Mutating a nanobody against the sulfur carrier protein ThiS

The target is the sulfur carrier protein ThiS from Verrucomicrobiota: MSDKIHITANGKPYVIAAQATLPEFLDTLGLAPERVVVERNREALTPAETLKATLANGDNLEIVRIVAGG

The starting nanobody, numbered sequentially along its chain, is: EVQLQASGGGLVQAGGSLRLSCAASGSVLSLEVVAWYRQSPGKERELVAKSIARGTIYADSVKGRFTISNDAAKNTVDLQMNSLKPEDTAVYYCNADAQYEEDDVLYIDDVWGQGTQVTVSS

Predicted starting complex, target first:
Amino acid sequence: MSDKIHITANGKPYVIAAQATLPEFLDTLGLAPERVVVERNREALTPAETLKATLANGDNLEIVRIVAGG
Amino acid sequence: EVQLQASGGGLVQAGGSLRLSCAASGSVLSLEVVAWYRQSPGKERELVAKSIARGTIYADSVKGRFTISNDAAKNTVDLQMNSLKPEDTAVYYCNADAQYEEDDVLYIDDVWGQGTQVTVSS
Repeated sequence: MSDKIHITANGKPYVIAAQATLPEFLDTLGLAPERVVVERNREALTPAETLKATLANGDNLEIVRIVAGG
Repeated sequence: EVQLQASGGGLVQAGGSLRLSCAASGSVLSLEVVAWYRQSPGKERELVAKSIARGTIYADSVKGRFTISNDAAKNTVDLQMNSLKPEDTAVYYCNADAQYEEDDVLYIDDVWGQGTQVTVSS
């Protein structure tokens, strides 16, 4: 696998494998997909969309952990 | 460039224990999605244990006998193998997603260690 894509997550640039899924990327950051809210390219994703999303070159992500009240 | 170094294999009698260790070299910020695989002669490589943020997955054949663990301070991943059986004989490979930084860019690469032979005699 020689193909790579360039994305930005929380303001930091990343180089990752092409066709990476969003859940796979979150796993590589130590984040459980069901415990975050993701905004991709200024569009908030639903939980179902987060589990199905595939990342593309140039994607811009804002990832926020869901913090229980306590 | 990040590389993994696996160690701890060897010859052991059935019922014995071994501890495999896998260490990252280079300027690694973190190891994530850490795993151990094994390959026996004539078989395909199979997952033994995998640790992700949600928890740890073990192959059914090793549950209760093997424990994967990591030491974030040393960037190492270990596999404690107890109650070893001849059918555990295999080459064991560690695998992880390694995060590192180069020129202010974060890279996440799928990296593999060299195999380490485990031989369990009866």

Every structure and every effect on binding described here is computed, not measured.

The first mutant combines R to I at position 54, in the nanobody's CDR2, with Y to T at position 107, in CDR3. Predicted affinity is far lower. Originally, R54 rests against target A32 and Y107 against target V15. The mutant cannot be placed reliably on ThiS, and neither mutation can be blamed individually. The starting design remains the current lead.

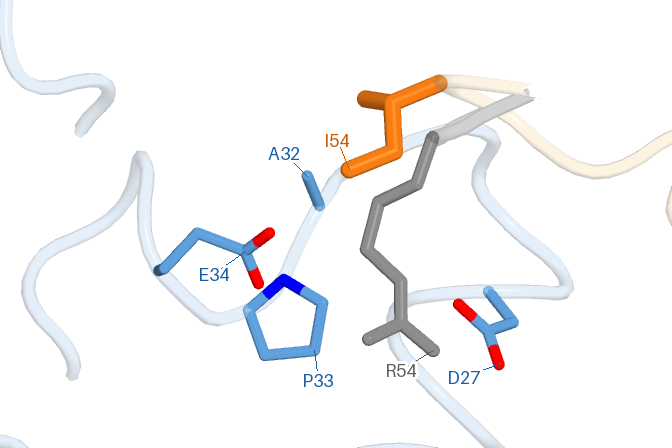
R to I at position 54, overlaid on the earlier pose near target D27, A32, P33 and E34, with the old side chain gray, the new one orange and target residues blue. Each close-up shows one of several predicted models, with close polar atoms joined by dashes; a bond that most other predictions lack is treated as absent in the text.

With E to R at position 32, in CDR1, the modelled interface improves. The glutamate touches T28 in the target's helix, while the arginine also reaches G30 in the following loop. Elsewhere, binder V105 gains contact with target Y14. The added reach may help, as may removing a negative charge near target D27. This mutant becomes the current lead.

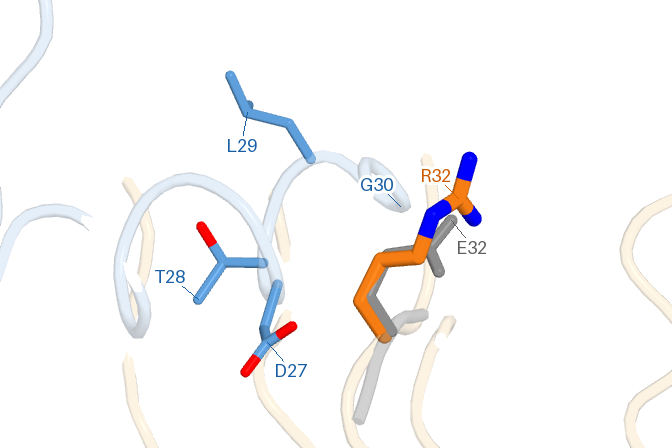
E to R at position 32, with target D27, T28, L29 and G30.

Changing L to G at position 106, in CDR3, is expected to hurt. The leucine lies against target K12 and Y14, and its backbone hydrogen-bonds to P13 and V15 along a target strand. Glycine keeps the backbone bonds but loses the side-chain packing. Binder R54 also leaves target P33, and V105 leaves Y14. Backbone pairing apparently works better with a side chain covering the strand, and leucine stays.

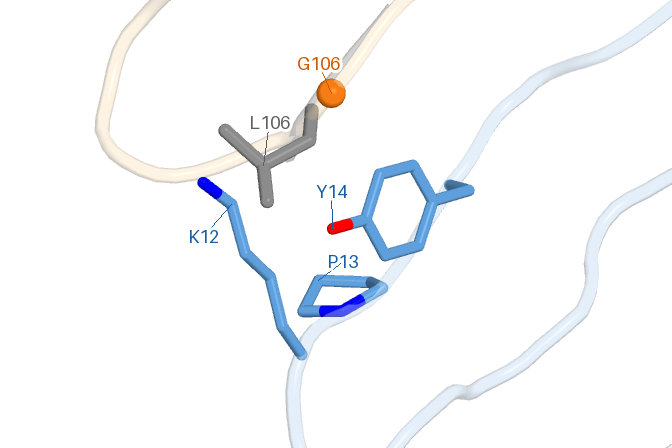
L to G at position 106, with target K12, P13 and Y14.

Predicted affinity is lower with D to R at position 109, in CDR3. The aspartate forms a salt bridge with target K4. Arginine instead puts a positive charge beside that lysine, so the likely cause is an attraction turned into a repulsion. The current lead keeps D109.

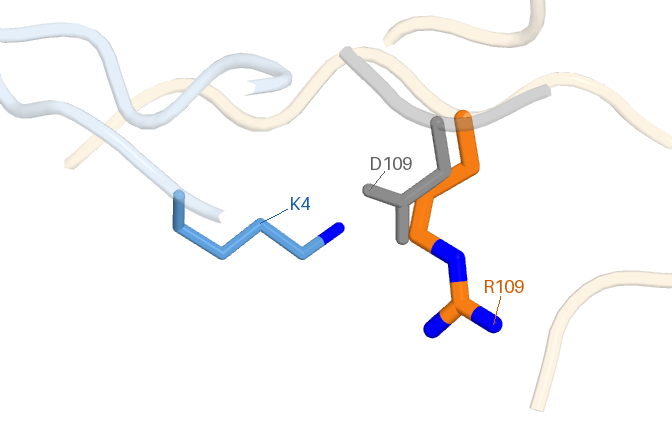
D to R at position 109, with target K4.

When I to E is tried at position 108, in CDR3, the modelled interface deteriorates sharply. The isoleucine nestles among target Y14, I16, F25 and T28, where strand meets helix, and its backbone hydrogen-bonds to V15. The mutant has no dependable pose, but a carboxylate would plausibly pay heavily to shed its water in such a hydrophobic site. The mutation is dropped.

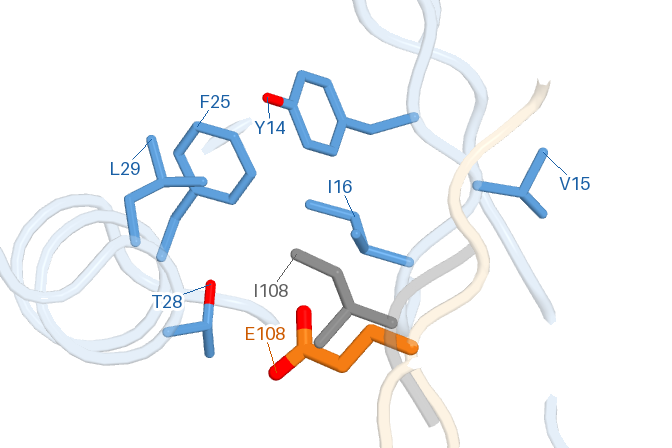
I to E at position 108, with target Y14, V15, I16, F25, T28 and L29.

R to N at position 54 lowers predicted affinity. In the current lead, this arginine forms a salt bridge with target D27 and lies along A32 and P33. The mutant's placement is too uncertain to read contacts from, though the shorter, neutral asparagine would presumably lack both the reach and the charge for that role. Arginine stays.

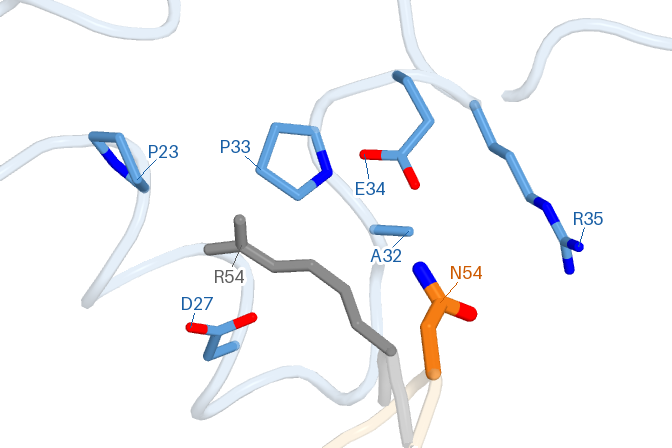
R to N at position 54, overlaid on the earlier pose near target D27, A32, P33 and R35.

The next mutant has D to F at position 109, which is expected to hurt. Phenylalanine cannot replace the salt bridge to target K4, and no trustworthy pose emerges. Since both a positive and an aromatic replacement fare worse, the negative charge seems to be what matters here, and D109 is retained.

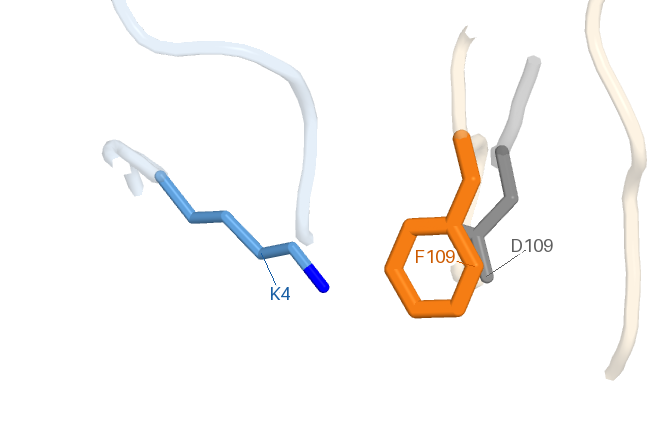
D to F at position 109, with target K4.

R to Q at position 32 comes together with I to L at position 108, and predicted affinity is much lower. In the current lead, R32 touches target T28 and G30, while I108 fills the hydrophobic site between strand and helix. The mutant's position on the target is unresolved, and this result alone cannot divide the loss between the mutations. Neither is kept.

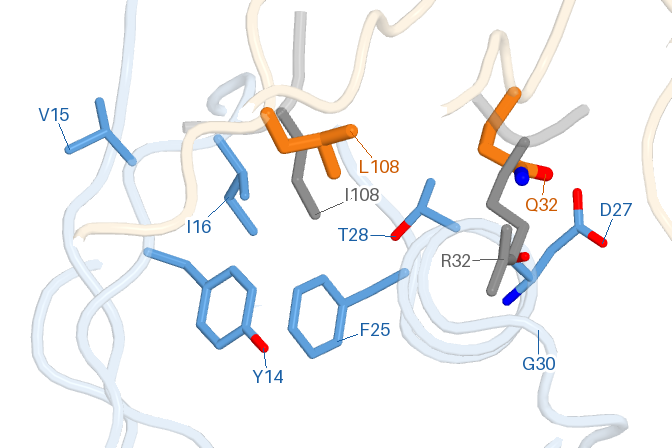
I to L at position 108 and R to Q at position 32, with target Y14, I16, F25, D27, T28 and G30.

Pairing V to L at position 33, in CDR1, with I to W at position 108 makes the modelled interface deteriorate severely. V33 normally sits against target D27 and T28, on the helix that I108 also touches. Both replacements are larger, so crowding is a reasonable guess, but there is no reliable pose to confirm it or to single out either mutation. The current lead stands.

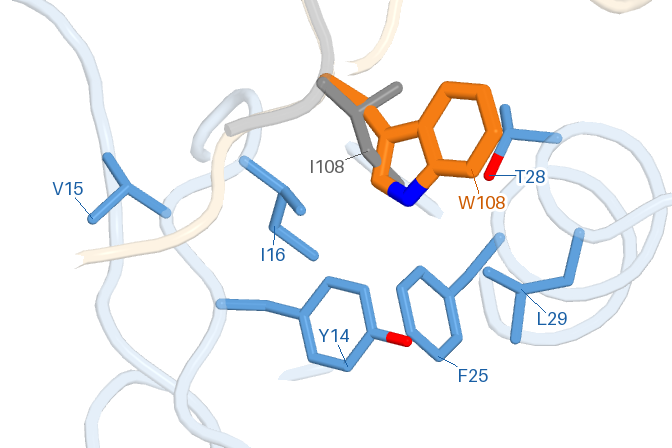
I to W at position 108, overlaid on the earlier pose near target Y14, I16, F25, T28 and L29.

With Q to T at position 99, in CDR3, predicted affinity is higher. The glutamine only grazes target Y14, T28 and L29, and the threonine makes no consistent contact with the target, so contacts do not explain the gain. A shorter, beta-branched residue might steady the loop or leave its neighbours more room. This mutant becomes the current lead, carrying R32 and T99.

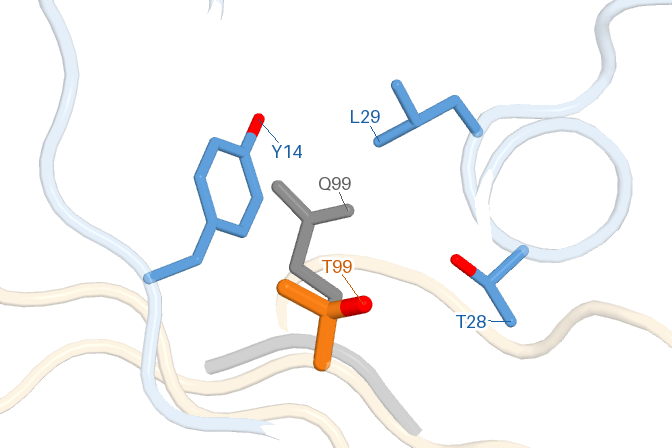
Q to T at position 99, with target Y14, T28 and L29.

R to N at position 32, combined with I to Y at position 52 in CDR2, is expected to help. Asparagine preserves the contacts with target T28 and G30 and adds a hydrogen bond to the backbone of T28. Tyrosine lies against target D27, which the isoleucine only brushes. Either or both could supply the gain, though a positive charge at position 32 is evidently not required. Both mutations join T99 in the current lead.

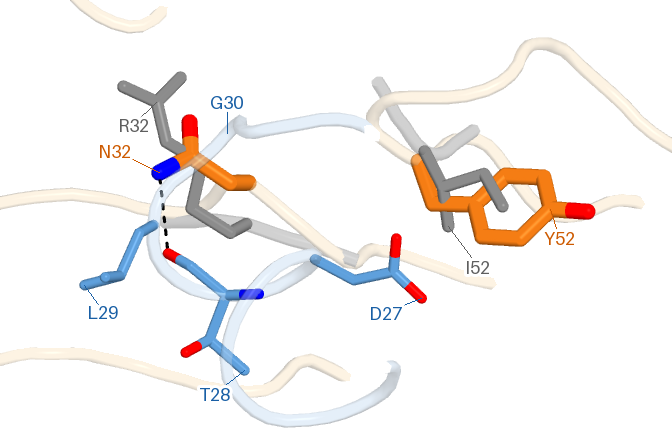
R to N at position 32 and I to Y at position 52, with target D27, T28, L29 and G30.

The modelled interface deteriorates with D to Y at position 104 plus V to L at position 105, both in CDR3. Like the aspartate, the tyrosine hardly meets target P13. The leucine keeps valine's contact with P13 and extends to target V15. These contacts offer no clear reason for the decline, and the pair is discarded.

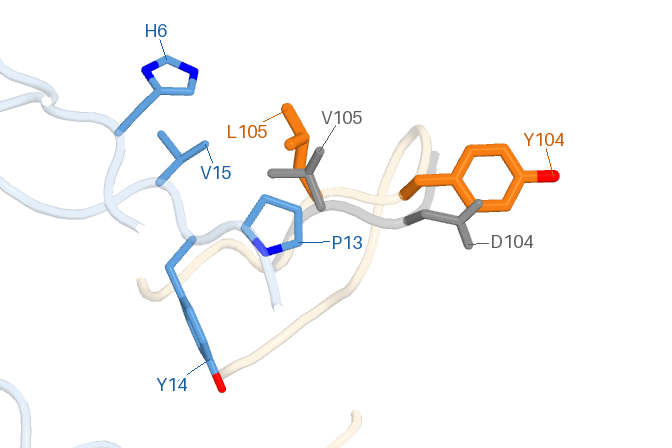
V to L at position 105 and D to Y at position 104, with target H6, P13, Y14 and V15.

R to G at position 54 gives a far lower predicted affinity. The salt bridge to target D27 shrinks to a glancing contact, and the packing against A32 and P33 disappears. Binder N32 also loses target G30. Together with the asparagine result, this suggests that arginine contributes through both its charged tip and its long stem, and it is kept.

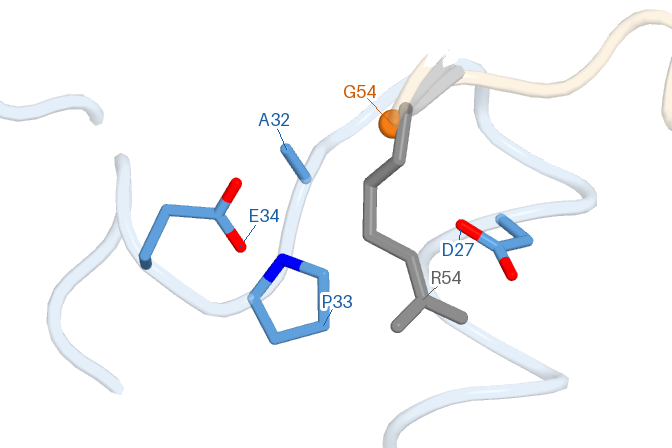
R to G at position 54, with target D27, A32, P33 and E34.

Replacing A with L at position 53, in CDR2, is expected to hurt badly. Alanine sits against G30 and L31 in the target's loop, and leucine keeps those contacts while adding A32. The contacts therefore do not account for the loss. Perhaps only a small side chain lets CDR2 settle against this loop without strain. Alanine remains.

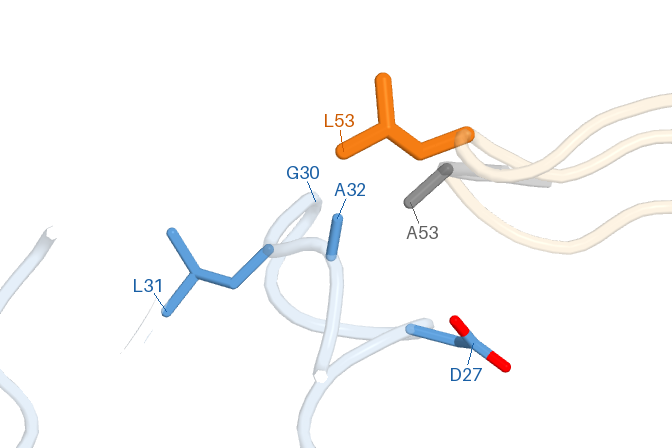
A to L at position 53, with target D27, G30, L31 and A32.

With A to R at position 53 and L to A at position 106, the modelled interface deteriorates greatly. Arginine leaves target G30 and L31 to form a salt bridge with D27. Alanine at 106 retains the backbone bonds and the contact with target Y14, but loses K12, which now forms a salt bridge with binder E101. Meanwhile, binder N32 loses its hydrogen bond to T28 and its contact with G30, and V33 loses D27. The new salt bridges apparently cannot make up for the disturbed fit, although each mutation's share is unknown. Neither is carried forward.

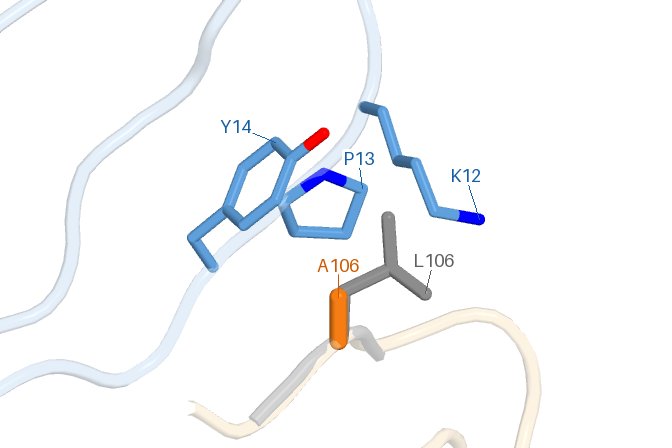
L to A at position 106, with target K12, P13 and Y14.

On its own, I to L at position 108 makes predicted affinity much lower. Leucine touches the same target residues, Y14, I16, F25 and T28, and keeps the backbone bond to V15, so the contacts leave the drop unexplained. Isoleucine's beta-branched shape may fit the site more closely or better support an extended backbone. This mutation could also have been enough to cause the earlier loss when paired with R to Q at position 32. I108 stays.

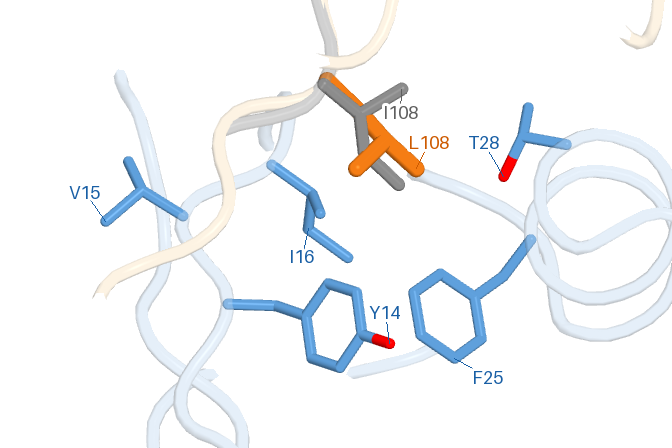
I to L at position 108, with target Y14, V15, I16, F25 and T28.

The best design overall differs from the start by E to N at position 32, I to Y at position 52 and Q to T at position 99. Its predicted affinity is far higher, and its modelled interface is moderately confident.

Its sequence is: EVQLQASGGGLVQAGGSLRLSCAASGSVLSLNVVAWYRQSPGKERELVAKSYARGTIYADSVKGRFTISNDAAKNTVDLQMNSLKPEDTAVYYCNADATYEEDDVLYIDDVWGQGTQVTVSS

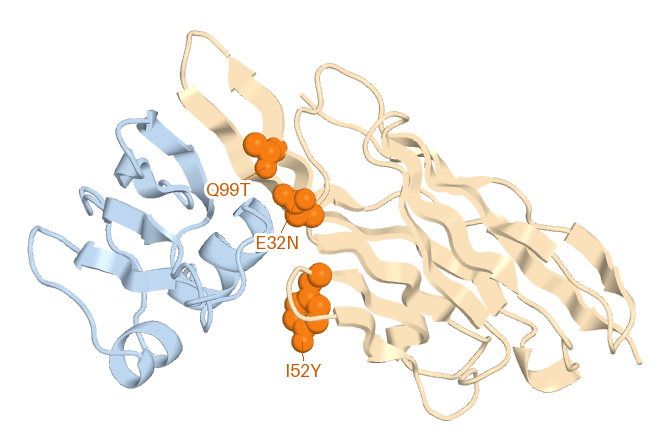
The whole final complex, with the target pale blue, the nanobody pale orange and the side chains that differ from the start as orange spheres.

Along the target's strand, the predictions favor a CDR3 that pairs its backbone with P13 and V15 through binder positions 106 and 108. They favor isoleucine specifically at 108, set among target Y14, I16, F25 and T28, a substantial hydrophobic side chain such as leucine at 106, and a negative charge at 109 facing target K4. Binder V105 and Y107 add packing on the strand, though neither is mutated alone.

At the target's helix and following loop, the predictions favor arginine at binder position 54 to pair with D27, and a small residue at 53 against G30 and L31. Asparagine at 32, bonded to the T28 backbone, and tyrosine at 52, against D27, are favored as a pair. Binder V33 and D97 also rest on T28, and threonine is preferred to glutamine at 99 despite making no lasting contact.

The changes to avoid, according to these predictions, are replacing I108 even with leucine, removing the charges at 54 or 109, enlarging position 53 and stripping the side chain from 106. Extra contacts alone are no assurance of higher predicted affinity, since this surface appears to reward close fit and well-placed charge over added bulk.